Engineer: The target is an Immunity protein 30 domain-containing protein from Gammaproteobacteria: MSLISELKKYSKLKSEADMKCFSDIVRKMAASKNNRYISVILLYLDDESEHIDLMNVLIGMAESFNSVDYVQCVLDNIEALNKFAPDWLEHITYRITNSEDYSNTYKALLKTHPNSDAIRRFLINFSKANPEKNTVIKSIVEDDNLRSLCRRPHL

The starting nanobody, numbered sequentially along its chain: EVQLVESGGGLVQPGGSLRLSCAASGRTSRILRMGWFRQAPGQEREFVALIFWSNGITDYSDSAKGRFTISRDNAKNTVYLQMNSLKPEDTGVYFCAAYVLASGSTPYWGQGTQVTVSS

Predicted structure:
Amino acid sequence: MSLISELKKYSKLKSEADMKCFSDIVRKMAASKNNRYISVILLYLDDESEHIDLMNVLIGMAESFNSVDYVQCVLDNIEALNKFAPDWLEHITYRITNSEDYSNTYKALLKTHPNSDAIRRFLINFSKANPEKNTVIKSIVEDDNLRSLCRRPHL
Amino acid sequence: EVQLVESGGGLVQPGGSLRLSCAASGRTSRILRMGWFRQAPGQEREFVALIFWSNGITDYSDSAKGRFTISRDNAKNTVYLQMNSLKPEDTGVYFCAAYVLASGSTPYWGQGTQVTVSS
């Protein structure tokens, strides 16, 4: 039985035993270092869950992967997360903007992302709700090529 | 629903220190992060500091870095702002904010506590 199938078996979180089994499987997924599990873990985030500690385990395990792989999966799933777990998405985006490494990775991956328009629209709204992050978000979304044309050449 | 009560404001001389407290009550189990904002007369509310509830990682405005420290006491559902080396430009009303899951990215606000830095 795959870890994905086992995780789904306990995903309704009906008892403390289910929650422990679910958490243990998520930790096994992270320990495997198999990047396909990052999106699986992220897509179990649930704004209506009463199990906040378990939601924080999901985030911690996703963040335990290499930063490029983690941020790539956040970008790849932006629309699904915004639809099904918008407050968790806002929260993990805030955590990303609080890290120079994650912010730089986000900027780099956004430049060539096939869904960059939707991600930029999400970031505009995020910036409105979190104005203290305006500078970081402007840096992430800014196209560096447009700015280089304004400077005189130096030898 | 979450209620926030700030305390610890007051009058202090430049170079002095104050410690602000914000006690959260109500449905506090869904708090994701808490922070401090301030507002001087005639100005917009500005960010000061923030702490993530799950892991205690912090974020600061440029003006707060090196002088202010945000911390938490999980048992009391309380956040603190230790303010050192206070300057007249730190004068304002300090508001506690709590970001709560499923509230639409809109924080809960306290009533504010006055900080005045003057000789």

Analyst: All structures and binding effects here are model predictions, so experiments might show something different.

Engineer: The first step is S103R, in the binder's CDR3, where the serine's backbone hydrogen-bonds to target D87. What is the predicted net effect on binding?

Analyst: Essentially none, so the starting design stays. Arginine keeps the same bond, which needs no particular side chain.

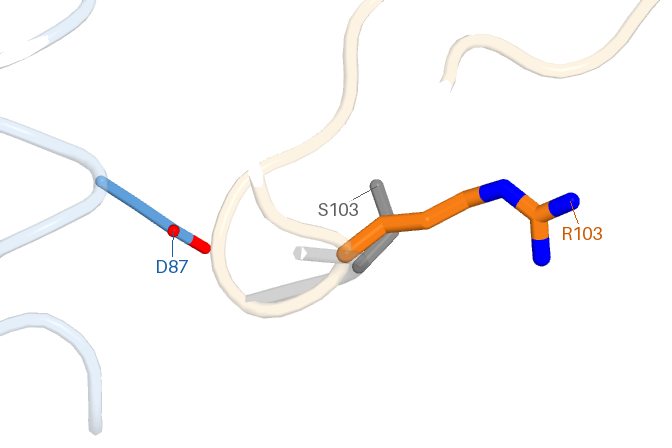
S103R beside target D87, with the old side chain gray, the new one orange and target residues blue. Throughout, dashed lines are the polar contacts of just the one model drawn; some don't hold up in repeat predictions, and the text doesn't count them.

Engineer: F52, in CDR2, packs against target H91, Y94, R95 and N98. Does F52S make the modelled association less stable?

Analyst: Yes, far less. No reliable binding pose emerges, probably because serine cannot cover the helical surface that the aromatic ring fills.

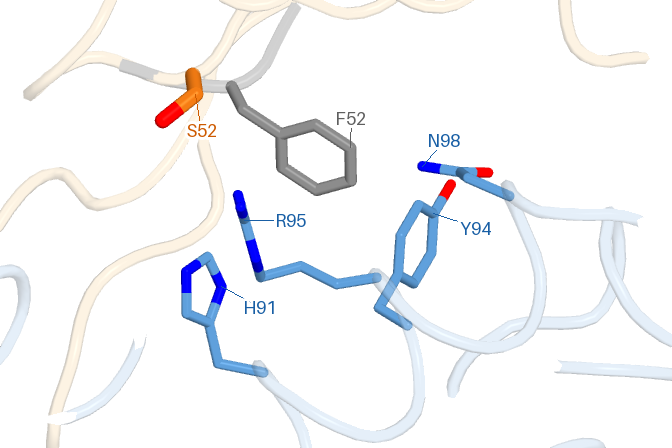
F52S with target H91, Y94, R95 and N98.

Engineer: L101, in CDR3, rests against target D47, D87 and W88. Would L101T+S103R be a stronger or weaker candidate?

Analyst: Much weaker, the prediction suggests, with no dependable pose. S103R alone is neutral, which points to L101T. A polar hydroxyl may sit poorly against the tryptophan.

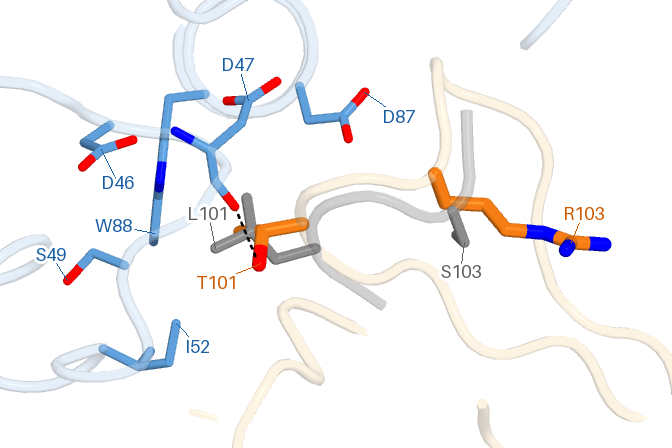
L101T+S103R with target D47, D87 and W88.

Engineer: L50, in CDR2, packs against target Y94. How does L50D affect the computed favourability of binding?

Analyst: It drops sharply, and the binder finds no convincing placement. Burying a carboxylate against an aromatic ring likely costs water contacts that nothing replaces.

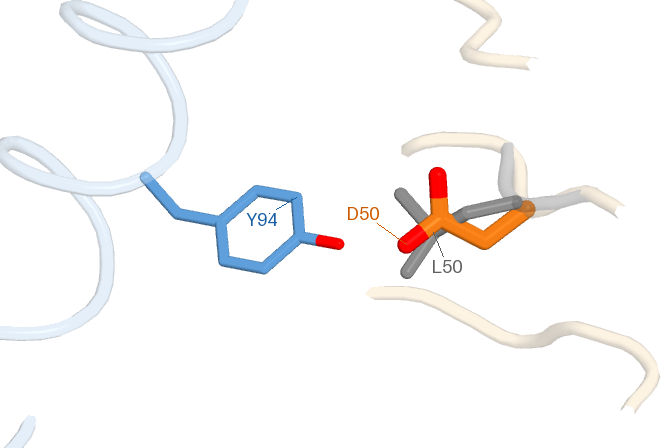
L50D laid onto the earlier design's pose, beside target Y94.

Engineer: A102, in CDR3, bonds to target D87 through its backbone. What net effect is expected from A102S?

Analyst: A gain in predicted binding, making this the best design so far. Serine keeps that bond and adds one to the backbone of target D47. Its small hydroxyl seems to help tie CDR3 to that loop.

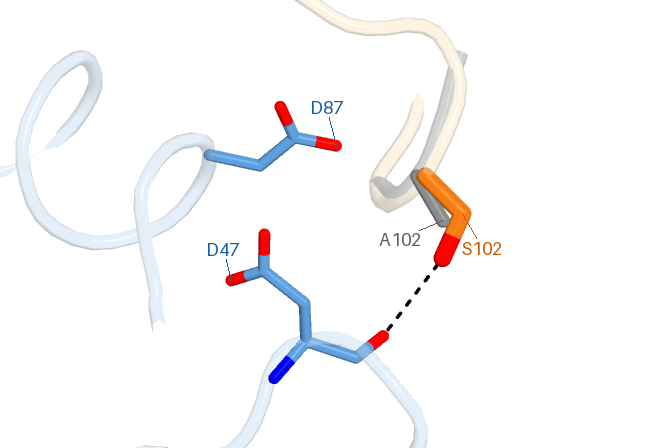
A102S with target D47 and D87.

Engineer: With A102S in place, S103 still has its backbone bond to target D87. Does S103R now destabilize the predicted complex?

Analyst: No, stability is about the same, and serine stays. The backbone bond persists, while binder R33 loses its hydrogen bond to target N130 at no evident cost.

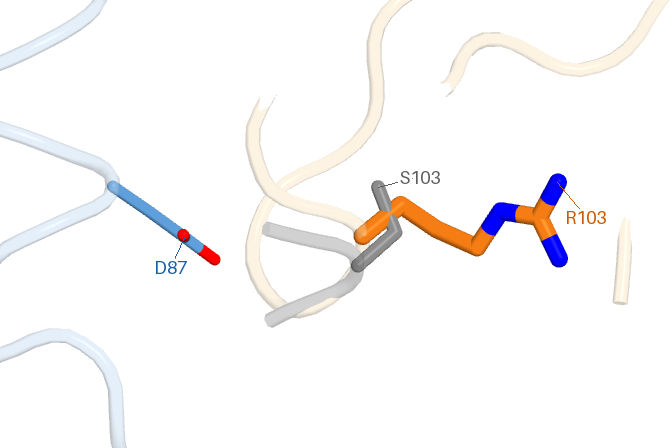
S103R beside target D87.

Engineer: In CDR1, S29 only grazes target I52, while L32 packs against target W88 and H91. Is S29V+L32D a stronger or weaker candidate?

Analyst: Far weaker, by prediction, with no trustworthy pose. Putting a charge against those rings is the likelier cause, though the mutations are not tested separately.

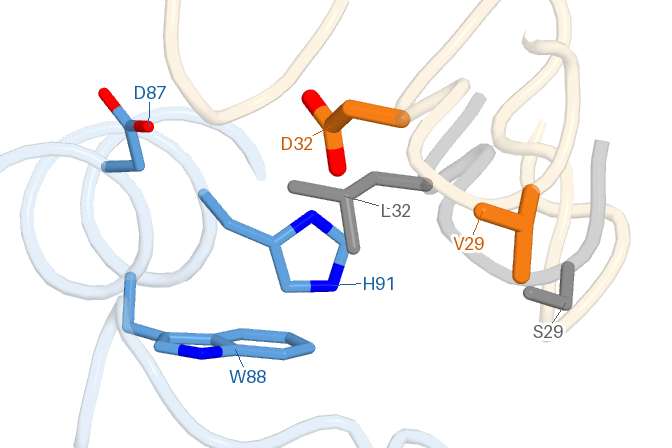
S29V+L32D with target D87, W88 and H91.

Engineer: N55, in CDR2, lightly brushes target R95, and L101 lies against target D47, D87 and W88. How does N55D+L101P affect the modelled favourability of binding?

Analyst: It rises greatly, and both mutations join A102S in the best design so far. D55 forms a salt bridge with target R95, and P101 packs against W88. Binder S102 gains a hydrogen bond to target E48 and binder S105 a backbone bond to D87, while the R33 bond to target N130 is lost. Charge pairing and a stiffer CDR3 could both help, but neither mutation can be credited alone.

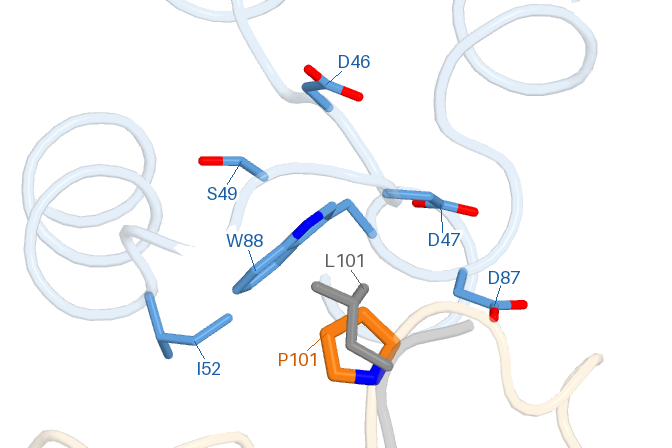
L101P with target D47, I52, D87 and W88.

Engineer: Binder D59 packs against target N98 and forms a salt bridge with K133. Binder G104 has a backbone bond to target D87. What is the predicted net effect of D59V+G104I?

Analyst: About none, so neither is kept. V59 still touches N98 but loses the bridge, while I104 keeps its bond and packs against target D87 and E90. Binder F37, F52 and S102 lose contacts with target E132, N98 and E48, respectively. Gains and losses may cancel.

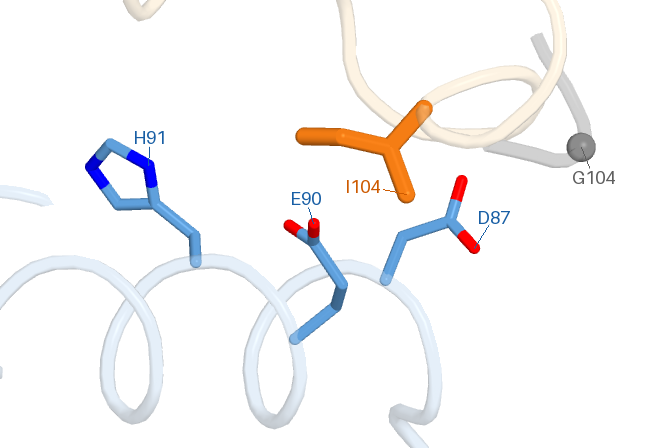
G104I with target D87, E90 and H91, the old binder laid onto the new pose.

Engineer: Binder P101 sits against target W88. Does P101V make the computed association less stable?

Analyst: No, it is about as stable, and proline stays. Valine touches target D47 and W88, although binder R27 and R30 lose salt bridges to target E50, and S102 loses its bond to D47's backbone. Valine is shaped like threonine, so nonpolar character seems to matter here.

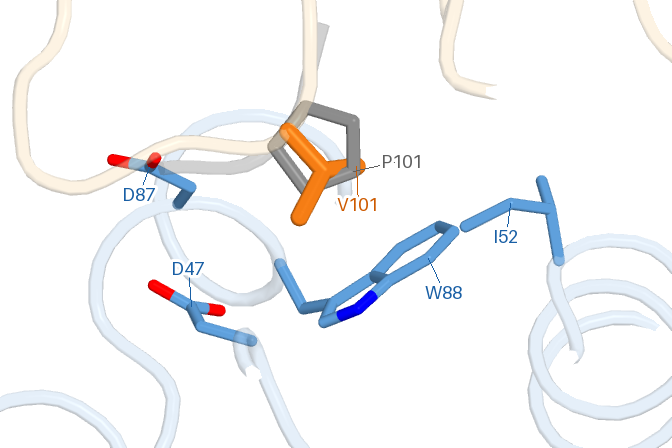
P101V with target D47, I52, D87 and W88.

Engineer: R33, in CDR1, forms a salt bridge with target E90, hydrogen-bonds to H91 and packs against Y94. Binder S102 bonds to target D47, E48 and D87. Would R33E+S102G be stronger or weaker?

Analyst: Much weaker in the model, with no credible pose. Glutamate probably repels E90, and glycine removes a hydroxyl and loosens the loop. Their shares of the loss are unknown.

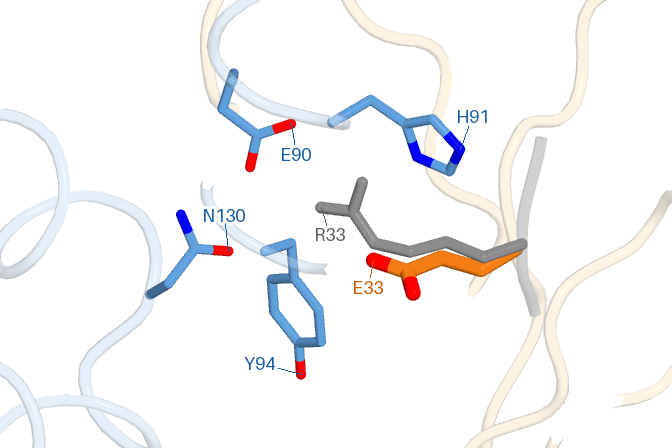
R33E laid onto the earlier design's pose, with target E90, H91, Y94 and N130.

Engineer: S105, in CDR3, has a backbone bond to target D87 and touches E90. How does S105L affect the expected favourability of binding?

Analyst: It is basically unaffected, so serine stays. Leucine packs against target D87, E90 and A129, but the backbone bonds from binder positions 104 and 105 to D87 disappear, as does the S102 bond to target E48. Packing appears to offset the lost bonds.

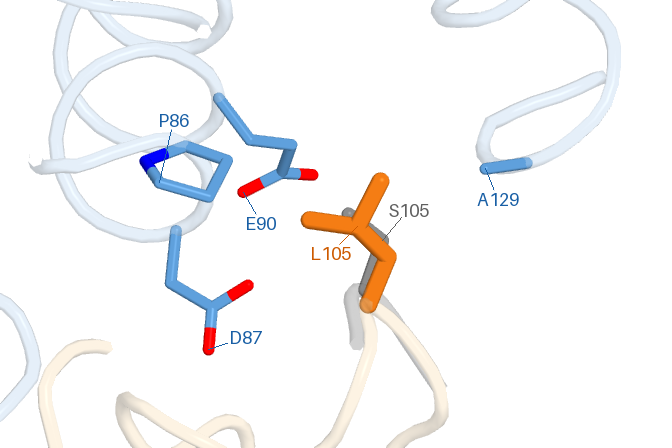
S105L with target P86, D87, E90 and A129.

Engineer: R27, in CDR1, forms a salt bridge with target E50. What net effect is predicted for R27L?

Analyst: A loss in binding, so arginine stays. Leucine makes no lasting contact. Binder R30 gives up target S49 and E50 for a salt bridge with D53, P101 picks up target I52, and S102 loses its bond to target D47. Positive charge probably suits this acidic loop, but P101V sheds the E50 bridges harmlessly, so contacts explain this only partly.

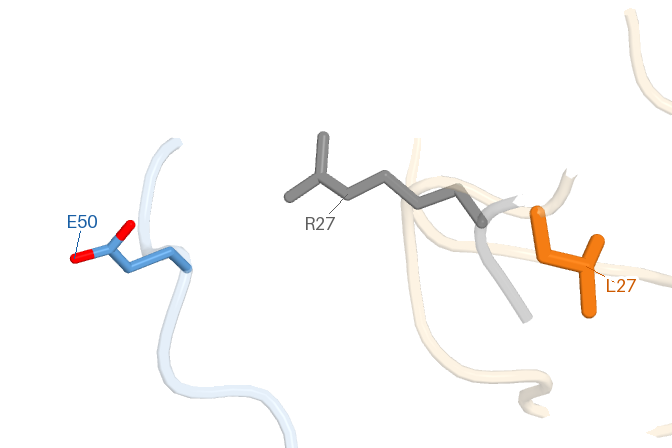
R27L beside target E50.

Engineer: Binder V100 scarcely reaches target D87, while S102 bonds to target D47, E48 and D87. Does V100K+S102Y make the modelled association less stable?

Analyst: Yes, much less. K100 remains marginal. Y102 keeps the D87 bond, packs against D47 and E48, and bonds to their backbones. However, binder R27 and R30 lose their bridges to target E50, and S105 its bond to D87. Tyrosine's bulk may shift the fit, though lysine could also be responsible.

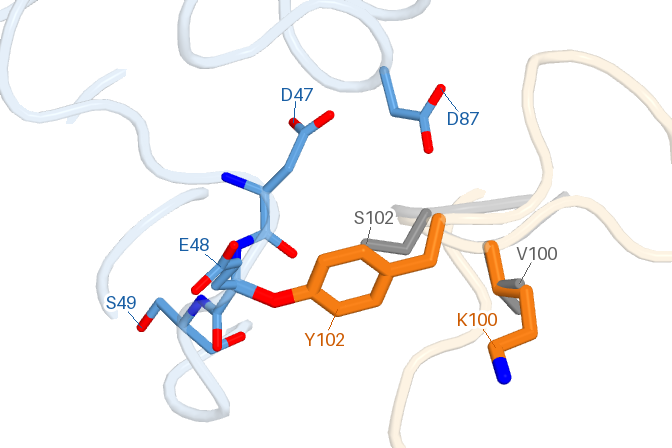
V100K+S102Y with target D47, E48, S49 and D87.

Engineer: Binder P101 packs against target W88, and S103 bonds to target D87. Is P101V+S103R a stronger or weaker candidate?

Analyst: Neither; it is predicted to be equivalent and is not kept. V101 touches target D47 and W88, and R103 only skims D87. Binder S102 loses its bond to target E48, and S105 its contacts with D87 and E90. Those contacts seem dispensable here.

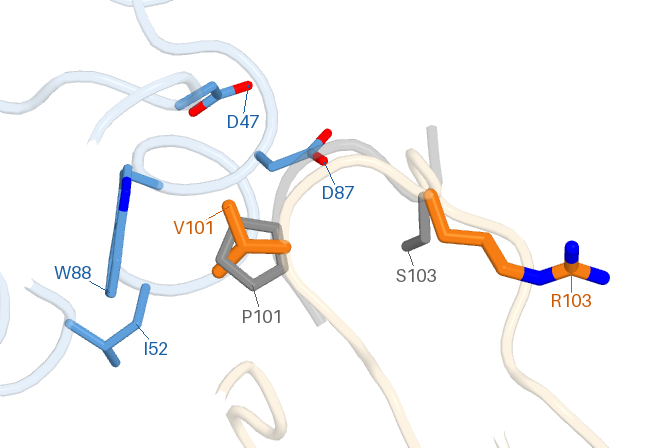
P101V+S103R with target D47, I52, D87 and W88.

Engineer: In CDR2, D55 forms a salt bridge with target R95, and T58 hardly touches target N98. How does D55W+T58N affect the computed favourability of binding?

Analyst: It falls steeply, leaving no reliable pose. The starting design docks without that bridge, so tryptophan's bulk or the change at 58 probably contributes.

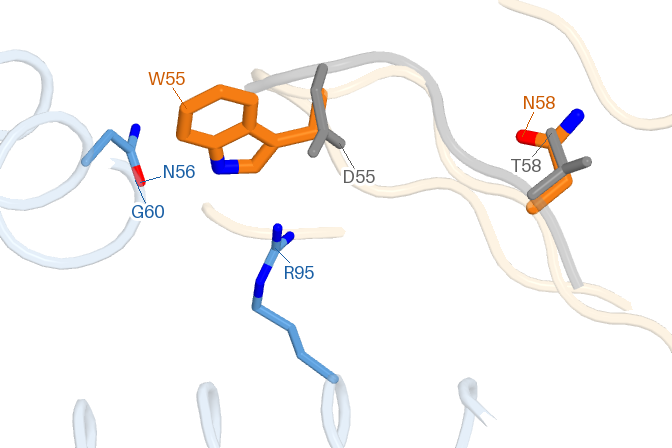
D55W+T58N with target N56, G60 and R95.

Engineer: Which design is best overall?

Analyst: N55D+L101P+A102S, which has a confidently modelled interface and is predicted to bind far better than the start: EVQLVESGGGLVQPGGSLRLSCAASGRTSRILRMGWFRQAPGQEREFVALIFWSDGITDYSDSAKGRFTISRDNAKNTVYLQMNSLKPEDTGVYFCAAYVPSSGSTPYWGQGTQVTVSS

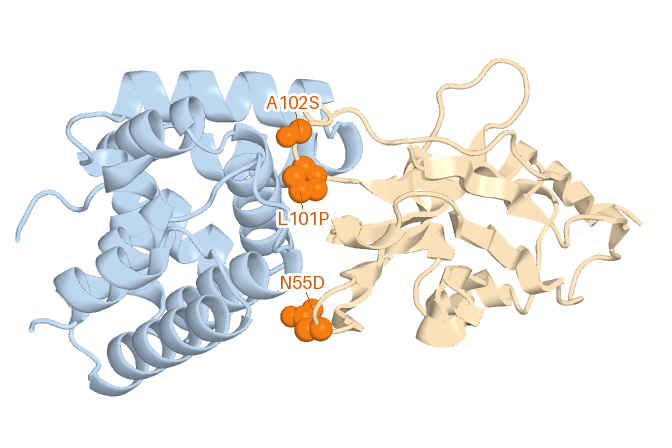
The final complex, with the target pale blue, the binder pale orange and the mutated side chains as orange spheres.

Engineer: What does this target want from a binder?

Analyst: The predictions favor nonpolar cover over target W88, H91 and Y94: an aromatic ring at binder position 52, leucines at 32 and 50, and proline or valine at 101. Around that patch, they favor complementary charges, with binder R33 facing target E90, R27 and R30 facing E50, and D55 facing R95. CDR3 holds target D87 mainly through its backbone, with a small serine at 102 reaching D47 and E48. Positions 103 to 105 tolerate larger side chains without gaining from them.

The predictions argue against polar or charged replacements in the nonpolar patch and against removing R27. They also caution against reversing the charge at 33 or adding bulk at 55 or 102, though that evidence comes only from paired mutations.